The target is a proliferating cell nuclear antigen (PCNA) C-terminal domain-containing protein from a viral metagenome: MKLIINDKIKKDAFISIFQLLKTSSSSIRLIFDKNYMYIQGMDKSHICLFDIKIFSSWFDNYELLENDISNISLCTQFFHNIISMTQDKHSLNIHYDNNPDAIFIDLICQQDGSDYNKYFRLPLTDYETESVLIPEVDYDAEFSISSKKFCELCSQLLIFGDVMNVKCNEDKIDLASTGVGGEMAVNIPIDDLSEFSISEGESINLSYSLNYIHKMCLTTKLSSEICLSISQELPLRIKYDLGSESYVTFFIAPRISDD

The starting binder is a nanobody: DVQLVESGGGLVQPGGSLRLSCAASGFTSNRYEMGWFRQAPGKEREFIGAILIRSGFPFYAVSVKGRFTISRDNSKNTLYLQMNSLRPEDTAVYYCAAPRRLTWSSEEGFEYWGQGTLVTVSS

A model of the two together, with the target as the first chain:
């Protein structure tokens, strides 16, 4: 098995995936198909599901041999620490043998004298998880916003409370949080959004755990835009489009009243 | 108190179909999740799938995709598991369950359990 990423923007995006995942899960399982790398898992509380597919065309090289082991598990924090050492002039090379006990990460300089080649061995873990199938559904509202701006808003809202209230209609989106120290509200005009859709005549008033949303928006290098899909009593969907049909998606279970 | 009671288990031939029911009571809100698990002899309890009761949003383990369907009848407070194309490896005690909070696919999140109903798939 061999992966190569040369492009700076794609290296930054790849590193950012594992920057987000390390806050959710200490171990992850990578599933290699002929056409894509797949990651699914959930956080420790089992409230957030991550579903990630990176197609072979997204990489500069993607090579899975018929006899290669197609499923490996690794420590998320250590993997992120290693790949984060990648410099702009490095080629990020990830590979393993057909019966591996470790994954190898090579940071290879593309021009002489720019930096040192670095070679890493990361032992595999025996972490196992079962995948779930999430149906495609039509959401009542969807919007896309600058990932940088949304991350800033989530950080600010989190100062005042751990629940994000979302109100939206055809004209605007209002985000709010309330707590002991005060409250914050944000009005987002629809004209500021790159994409927006809402079911005709629909008015949304929903609440989500801001801690989970904030964790999923901590990086702006994954993509310049973030897409939120919201419906009453459906999981909140947070999606980053990586291009080449590749994506990073988080599903956050809806809040319920206590009995 | 929350109570869950499964029914509809029995003996079925390979390739056959069976529908399980779970009667639910004691919930004070219609915003809850219910799921199905199974446990074969000598094995750990395995997640089958779940549904958000109010929306009807279902999700399933990969192992049962296309063969099993979860539905509900909110007027009867009843959860269903429709099992088609049954195989001998589907032989297990089947449980309905509900979490204290909405959660994804793990036994760890489910606090309320029925007593189970036995399904035997044998020729």
């Amino acid at each position: 098995m061999k992966l190569i990423i040369n492009d700076k923007i794609k290296k930054d995006a790849f590193i950012s995936i594992f920057q987000l995942l390390k806050t959710s899960s200490s171990s992850i399982r990578l599933i290699f198909d002929k056409n894509y790398m797949y990651i699914q898992g959930m956080d420790k509380s089992h409230i957030c599901l991550f579903d990630i597919k990176i197609f072979s065309s997204w990489f500069d090289n993607y090579e899975l041999l018929e006899n290669d082991i197609s499923n490996i598990s690794l420590c998320t924090q250590f993997f992120h620490n290693i790949i984060s050492m990648t410099q702009d002039k490095h080629s990020l090379n990830i590979h393993y043998d057909n019966n591996p006990d470790a994954i190898f990460i090579d940071l290879i300089c593309q021009q002489d004298g720019s930096d040192y080649n670095k070679y890493f061995r990361l032992p595999l873990t025996d972490y196992e998880t079962e995948s779930v199938l999430i149906p495609e559904v039509d959401y009542d509202a969807e919007f896309s916003i600058s990932s940088k701006k949304f991350c800033e808003l989530c950080s600010q809202l989190l100062i005042f409370g751990d629940v994000m209230n979302v109100k939206c209609n055809e004209d605007k989106i209002d985000l709010a949080s309330t707590g002991v120290g005060g409250e914050m509200a944000v009005n987002i005009p629809i004209d500021d959004l790159s994409e927006f859709s809402i079911s005709e005549g629909e008015s949304i008033n929903l609440s989500y755990s801001l801690n989970y949303i904030h964790k999923m928006c901590l990086t702006t290098k994954l993509s310049s835009e973030i897409c939120l899909s919201i419906s009453q009593e459906l999981p909140l969907r947070i999606k980053y489009d990586l291009g080449s049909e590749s994506y990073v998606t988080f599903f956050i279970a809806p809040r319920i009243s206590d009995d | 108190d929350v109570q869950l009671v499964e029914s509809g288990g029995g003996l079925v031939q390979p390739g056959g179909s069976l529908r399980l029911s779970c009667a639910a009571s004691g919930f004070t809100s219609n915003r809850y999740e219910m799921g199905w698990f199974r446990q074969a002899p000598g094995k750990e309890r395995e997640f089958i799938g779940a549904i958000l009761i109010r929306s009807g949003f279902p999700f399933y383990a990969v192992s049962v995709k296309g063969r099993f369907t979860i539905s509900r009848d909110n007027s009867k407070n009843t959860l269903y598991l429709q099992m088609n194309s049954l195989r001998p490896e589907d032989t297990a005690v089947y449980y309905c369950a509900a979490p204290r909070r909405l959660t994804w696919s793990s036994e760890e999140g489910f606090e309320y359990w029925g007593q189970g109903t036995l399904v035997t798939v044998s020729s």

The site has a hydrophobic core, including target Met42, Ile47, Leu49, Ile134, Pro235 and Phe251, bordered by loops bearing His46, Val132, Glu233 and Pro254 to Ile256. Binder Trp104, in CDR3, lies against this core, while CDR2 covers target Pro135 and Leu234. Numbering runs sequentially along each chain.

All structures and binding effects described here are computed, not measured. Each round makes swaps in the template, the best design so far, which changes only when a variant outranks it.

Round 1 combines Leu52Tyr and Phe59Arg in CDR2 with Leu102Ile in CDR3. Both leucines rest on target Pro254, and Phe59 grazes target Leu133 to Pro135. The variant ranks far worse. No reliable pose emerges, perhaps because the swaps bring new shapes and a charge to a nonpolar surface.

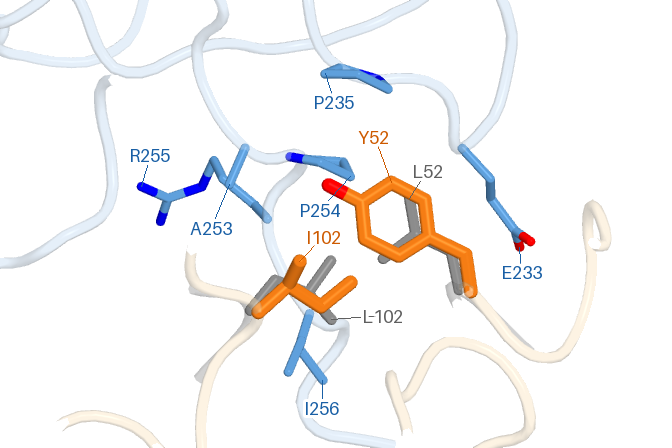
Leu102Ile and Leu52Tyr near target Pro235, Pro254 and Ile256, with old side chains gray, new ones orange and target residues blue. Each close-up shows one of several predicted models, with close polar atoms joined by dashes; a bond that most other predictions lack is treated as absent in the text.

Round 2 tries Arg31Leu in CDR1 with Thr103Pro and Ser105Pro. Arg31 forms a salt bridge with target Glu233, Thr103 meets target His46, and Ser105 brushes target Met42 and Val132. Predicted binding is greatly reduced. The binder cannot be placed with confidence; plausibly the lost charge matters, or prolines flanking Trp104 distort its loop.

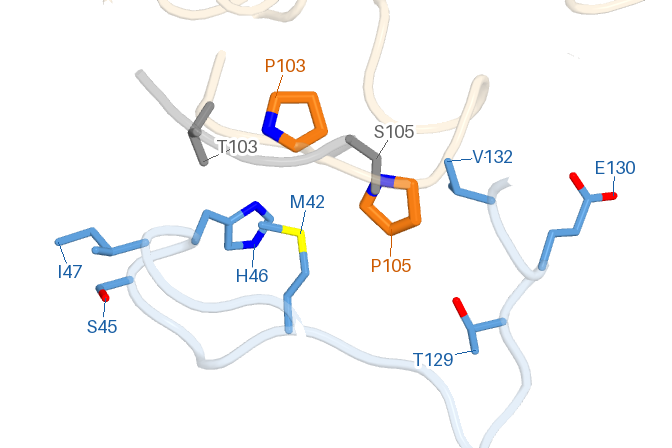
Ser105Pro and Thr103Pro near target Met42, His46 and Val132.

Round 3 pairs Tyr32Phe with Leu102Met. Tyr32, in CDR1, has no stable contact, while Leu102 touches target Pro254 and Ile256. The pair outperforms the template in silico and is kept. Phe32 now reaches target Pro254, Arg255 and Ile256, and Met102 lies on target Pro235, Ala253 and Pro254. Shedding a hydroxyl and gaining a flexible chain may both suit this largely nonpolar patch.

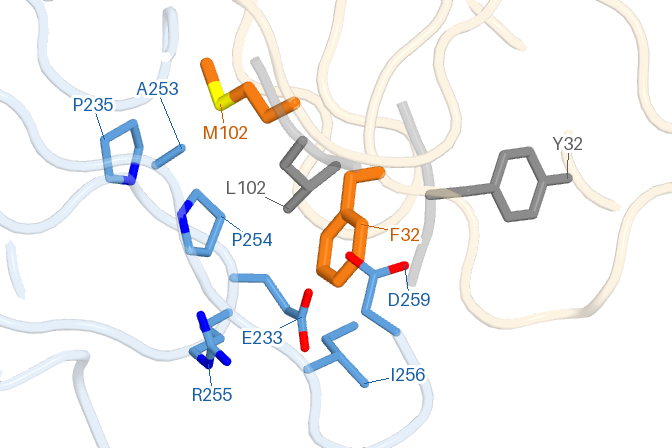
Leu102Met and Tyr32Phe near target Pro235 and Ala253 to Ile256.

Round 4 makes Arg54Leu in CDR2 and Glu108Thr in CDR3. In the template, Arg54 forms a salt bridge with target Glu233, and Glu108 skims target His46. The design ranks worse. Leu54 still touches Glu233 but cannot pair with its charge, a likely cost, and binder Ser106 loses its hydrogen bond to His46.

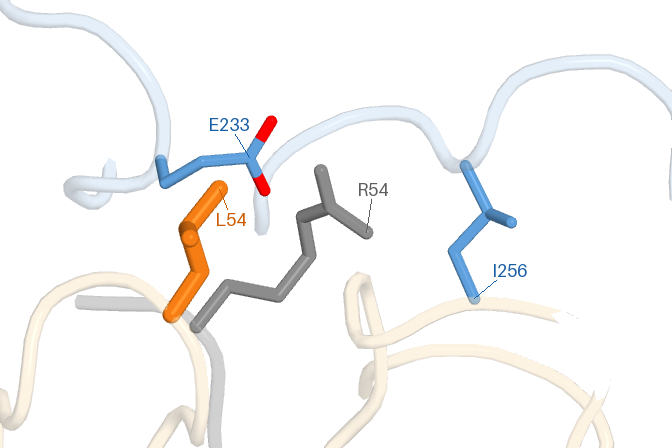
Arg54Leu with target Glu233 and Ile256.

Round 5 revisits those contacts with target Glu233 and His46 through Arg54Ile and Glu108Asp. These swaps are predicted to weaken binding sharply. No dependable pose remains, and losing the salt bridge does not by itself explain a result so much poorer than in round 4.

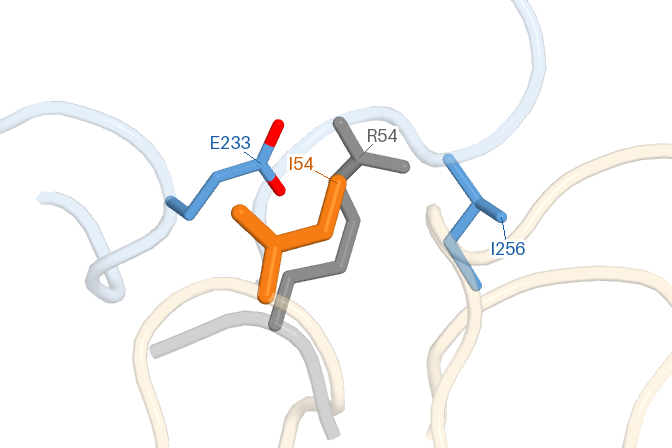
Arg54Ile with target Glu233 and Ile256.

Round 6 introduces Arg101Tyr and Met102Phe in CDR3, where Arg101 leans on target Ile47 and Met102 on target Pro235, Ala253 and Pro254. The variant underperforms badly in silico. Tyr101 only grazes target Ile256, Phe102 trades Pro235 for Ile256, and Ser106 loses its hydrogen bond. Two rigid rings may fit less well than the flexible chains they replace.

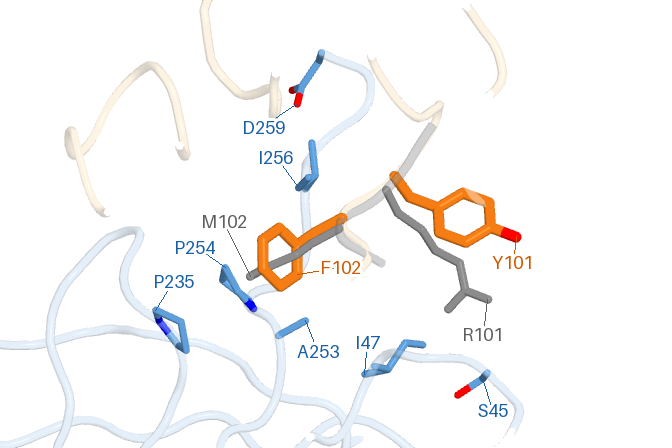
Met102Phe and Arg101Tyr near target Ile47, Pro235 and Ile256.

Round 7 tests Thr103Val and Ser106Ala. Thr103 lightly touches target Met42 and His46, while Ser106 sits against both and hydrogen-bonds to His46. Predicted binding is improved, and both swaps join the template. Val103 settles on His46, and Ala106 keeps both neighbors without the hydrogen bond. Nonpolar packing seems to make up for the missing hydroxyls, which are costly to strip of water.

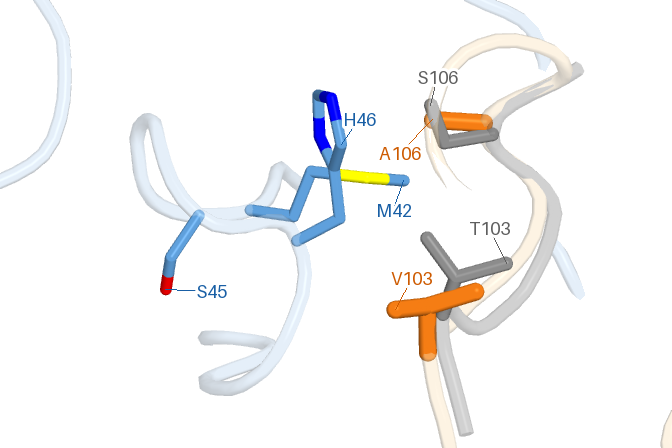
Ser106Ala and Thr103Val beside target Met42, Ser45 and His46.

Round 8 brings Leu52Arg and Phe57Met to CDR2. Leu52 contacts target Pro235 and Pro254, and Phe57 spans target Pro135, Val137, Leu234 and Pro235. The result ranks far worse, with no trustworthy pose. This hydrophobic patch probably tolerates a new charge poorly, needs the broad ring, or both.

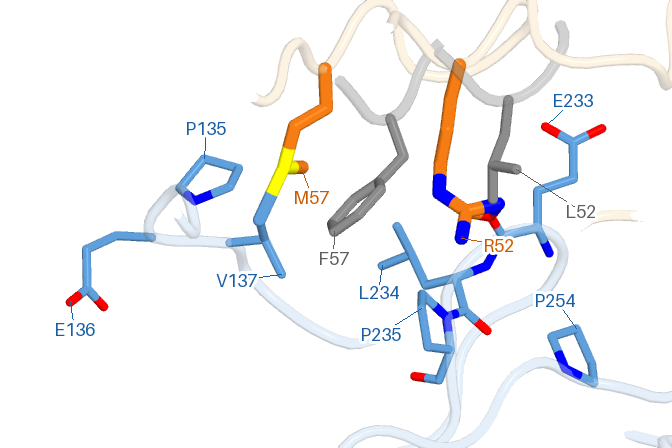
Phe57Met and Leu52Arg near target Pro135, Leu234, Pro235 and Pro254.

Round 9 applies Val103Gly and Ser105Ala. Val103 rests on target His46, and Ser105 brushes target Met42 and Val132. Predicted binding is much reduced. Both new residues make only glancing contacts, while Trp104 loses target Ile134 and Phe57 loses target Pro235. Glycine may loosen the loop that positions the tryptophan.

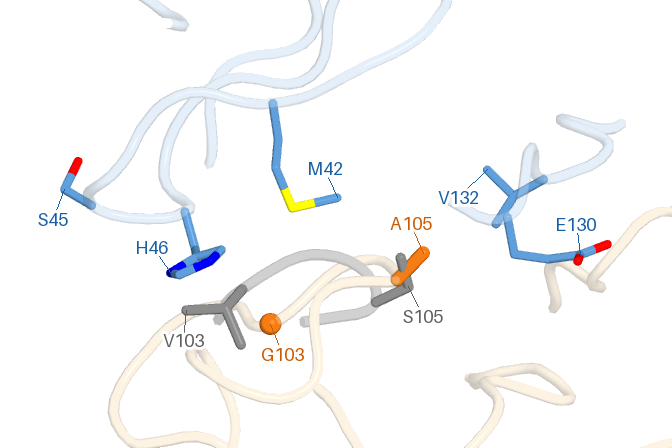
Val103Gly and Ser105Ala near target Met42, His46 and Val132.

Round 10 couples Pro58Ile with Phe59Tyr. Pro58 skims target Pro135, and Phe59 lies on target Val132. This design ranks better and becomes the template. The swapped positions keep the same contacts, but Ser55 gains target Leu234, and Trp104 gains packing and a backbone hydrogen bond with target His46. The benefit may be indirect, through a small shift in how the binder sits.

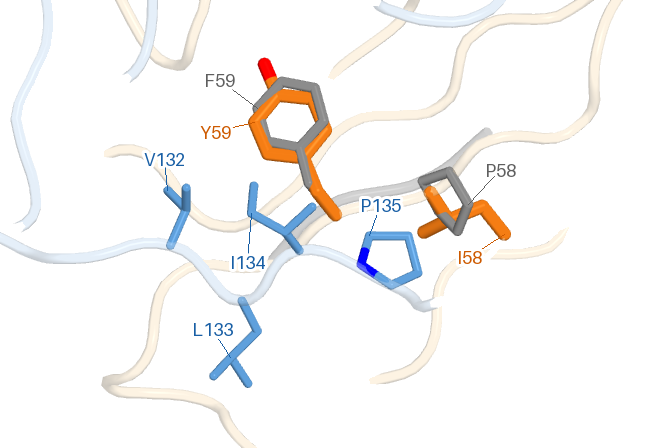
Phe59Tyr and Pro58Ile along target Val132 to Pro135.

Round 11 combines Phe32Tyr and Met102Leu, both starting residues, with Ser105Pro. Phe32 touches target Ile256, Met102 covers target Pro235, Ala253 and Pro254, and Ser105 grazes target Met42, His46 and Val132. The variant underperforms in silico. Pro105 meets Met42, but Tyr32 disengages, Leu102 gives up Pro235 and Ala253 for Ile256, and Trp104 loses its hydrogen bond to His46. Undoing round 3 is a likely cause, though the proline may contribute.

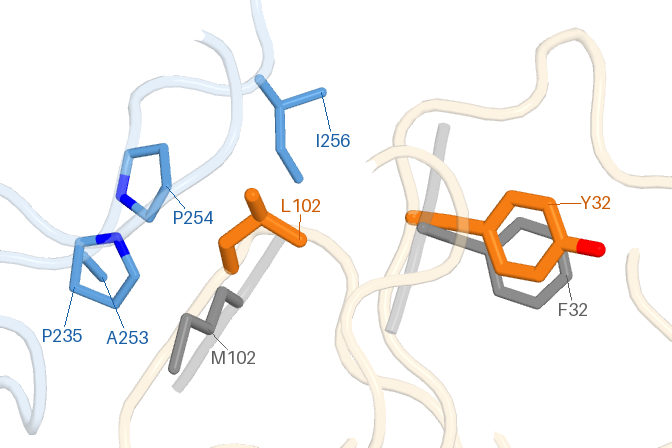
Met102Leu and Phe32Tyr near target Pro235, Ala253, Pro254 and Ile256.

Round 12 makes Pro99Ala, Arg100Leu and Ala106Asn in CDR3. Pro99 has no lasting contact, Arg100 just reaches target Ile256, and Ala106 lies on target His46. The swaps are predicted to strengthen binding and are carried forward. Asn106 stays on His46, and neither Ala99 nor Leu100 steadily touches the target. Neighboring Arg101, however, escapes the like charge of target Arg255, meets Ile256 and hydrogen-bonds to the backbone of target Pro254, while Arg31 regains its salt bridge with target Glu233. A reshaped loop may allow these better pairings.

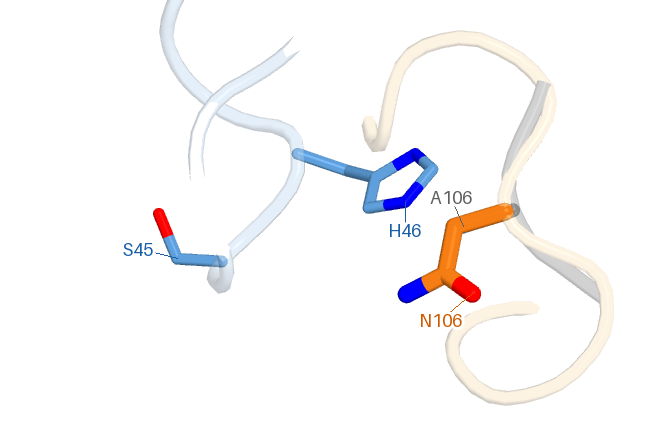
Ala106Asn beside target Ser45 and His46.

Round 13 tries Tyr59Trp and Trp104His. Tyr59 touches target Val132, while Trp104 covers the hydrophobic core and hydrogen-bonds to the backbone of target Ile47 and Phe251. The design ranks far worse and has no reliable pose. Histidine is probably too small and polar for the core, although extra bulk at position 59 could also hurt.

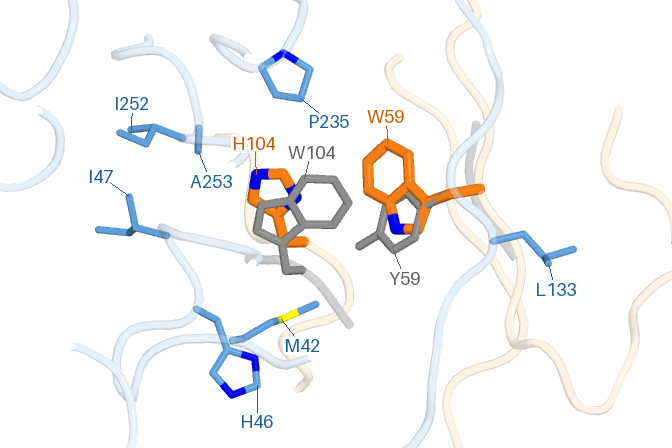
Trp104His and Tyr59Trp near target Met42, Ile47, Leu133 and Pro235.

Round 14 pairs Leu52Lys with Phe57Met. Leu52 rests on target Pro254, and Phe57 on target Pro135, Val137, Leu234 and Pro235. Predicted binding is severely reduced, and the binder's placement is uncertain. As in round 8, a charge arrives as the ring leaves, so their likely costs cannot be separated.

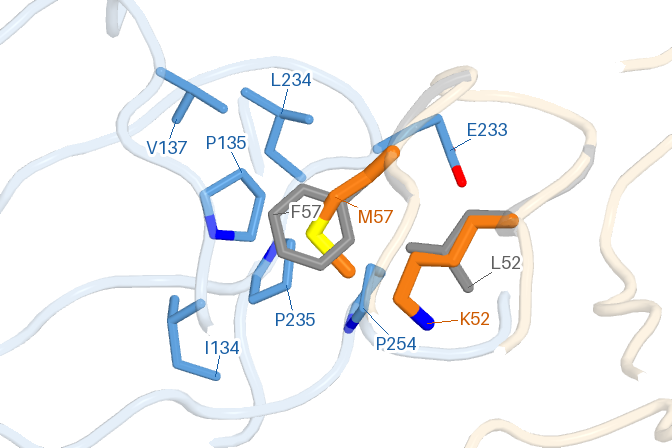
Phe57Met and Leu52Lys, laid onto the template's pose, near target Pro135, Pro235 and Pro254.

Round 15 introduces Ser55Arg and Met102Trp. Ser55 hydrogen-bonds to the backbone of target Glu233, and Met102 contacts target Pro235, Ala253 and Pro254. In silico, the variant underperforms by a wide margin. Arg55 bonds instead to the backbone of target Gln232. Trp102 keeps the methionine's partners, but Leu52 loses Pro254, and Arg101 loses both target Ile47 and its hydrogen bond to Pro254. The larger side chains may push their neighbors away.

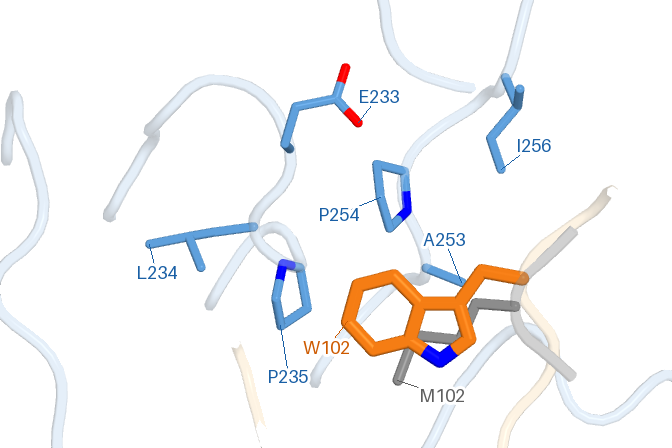
Met102Trp against target Pro235, Ala253 and Pro254.

Round 16 tests Ser55Asp and Ile58Val. Ser55 sits against target Glu233 and Leu234, and Ile58 brushes target Pro135. The design ranks worse. Val58 makes the same light contact, whereas Asp55 loses the hydrogen bond to Glu233's backbone and sets one negative charge near another, the likelier cause. Leu52 also slips off target Pro254.

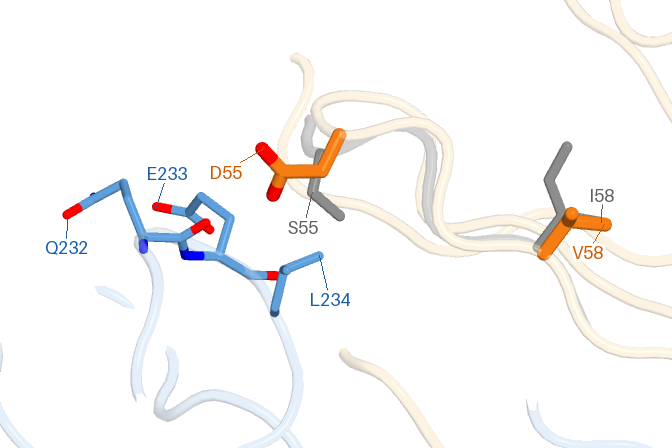
Ser55Asp and Ile58Val with target Gln232, Glu233 and Leu234.

The best design is the template from round 12, which ranks far better than the start and has a confidently predicted interface. It carries Tyr32Phe, Pro58Ile, Phe59Tyr, Pro99Ala, Arg100Leu, Leu102Met, Thr103Val and Ser106Asn: DVQLVESGGGLVQPGGSLRLSCAASGFTSNRFEMGWFRQAPGKEREFIGAILIRSGFIYYAVSVKGRFTISRDNSKNTLYLQMNSLRPEDTAVYYCAAALRMVWSNEEGFEYWGQGTLVTVSS

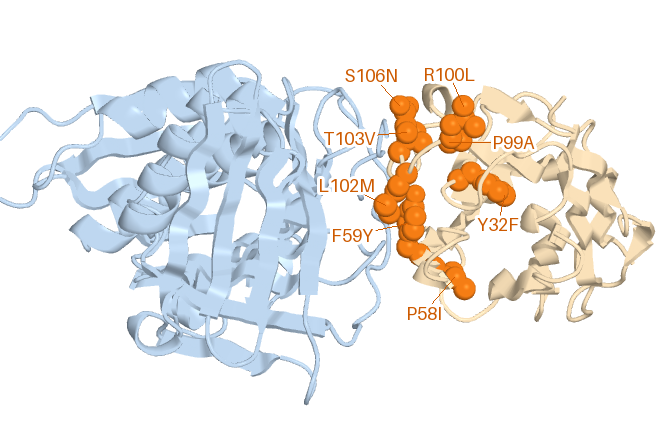
The final complex, with the target pale blue, the binder pale orange and side chains that differ from the start as orange spheres.

For this target, the predictions favor a hydrophobic center, though no swap was tested alone. Binder Trp104 covers the core, aromatic Phe57 and aliphatic Leu52 lie on the proline-rich surface, and flexible Met102 fits against target Pro235, Ala253 and Pro254. Binder Phe47 and Tyr59 meet target Val132, while framework Tyr60 and Val62 form backbone hydrogen bonds with target Leu133 and Ser131.

Around this center, the predictions favor binder arginines at 31 and 54 near target Glu233, a small neutral hydrogen-bonding residue at 55, valine at 103, and Arg101 placed to reach the target's backbone. Position 106 accepts alanine or asparagine. They disfavor designs with a positive charge at 52 and no ring at 57, an acid or a long side chain at 55, aromatic bulk at 102, glycine or proline at 103, or a smaller polar ring at 104.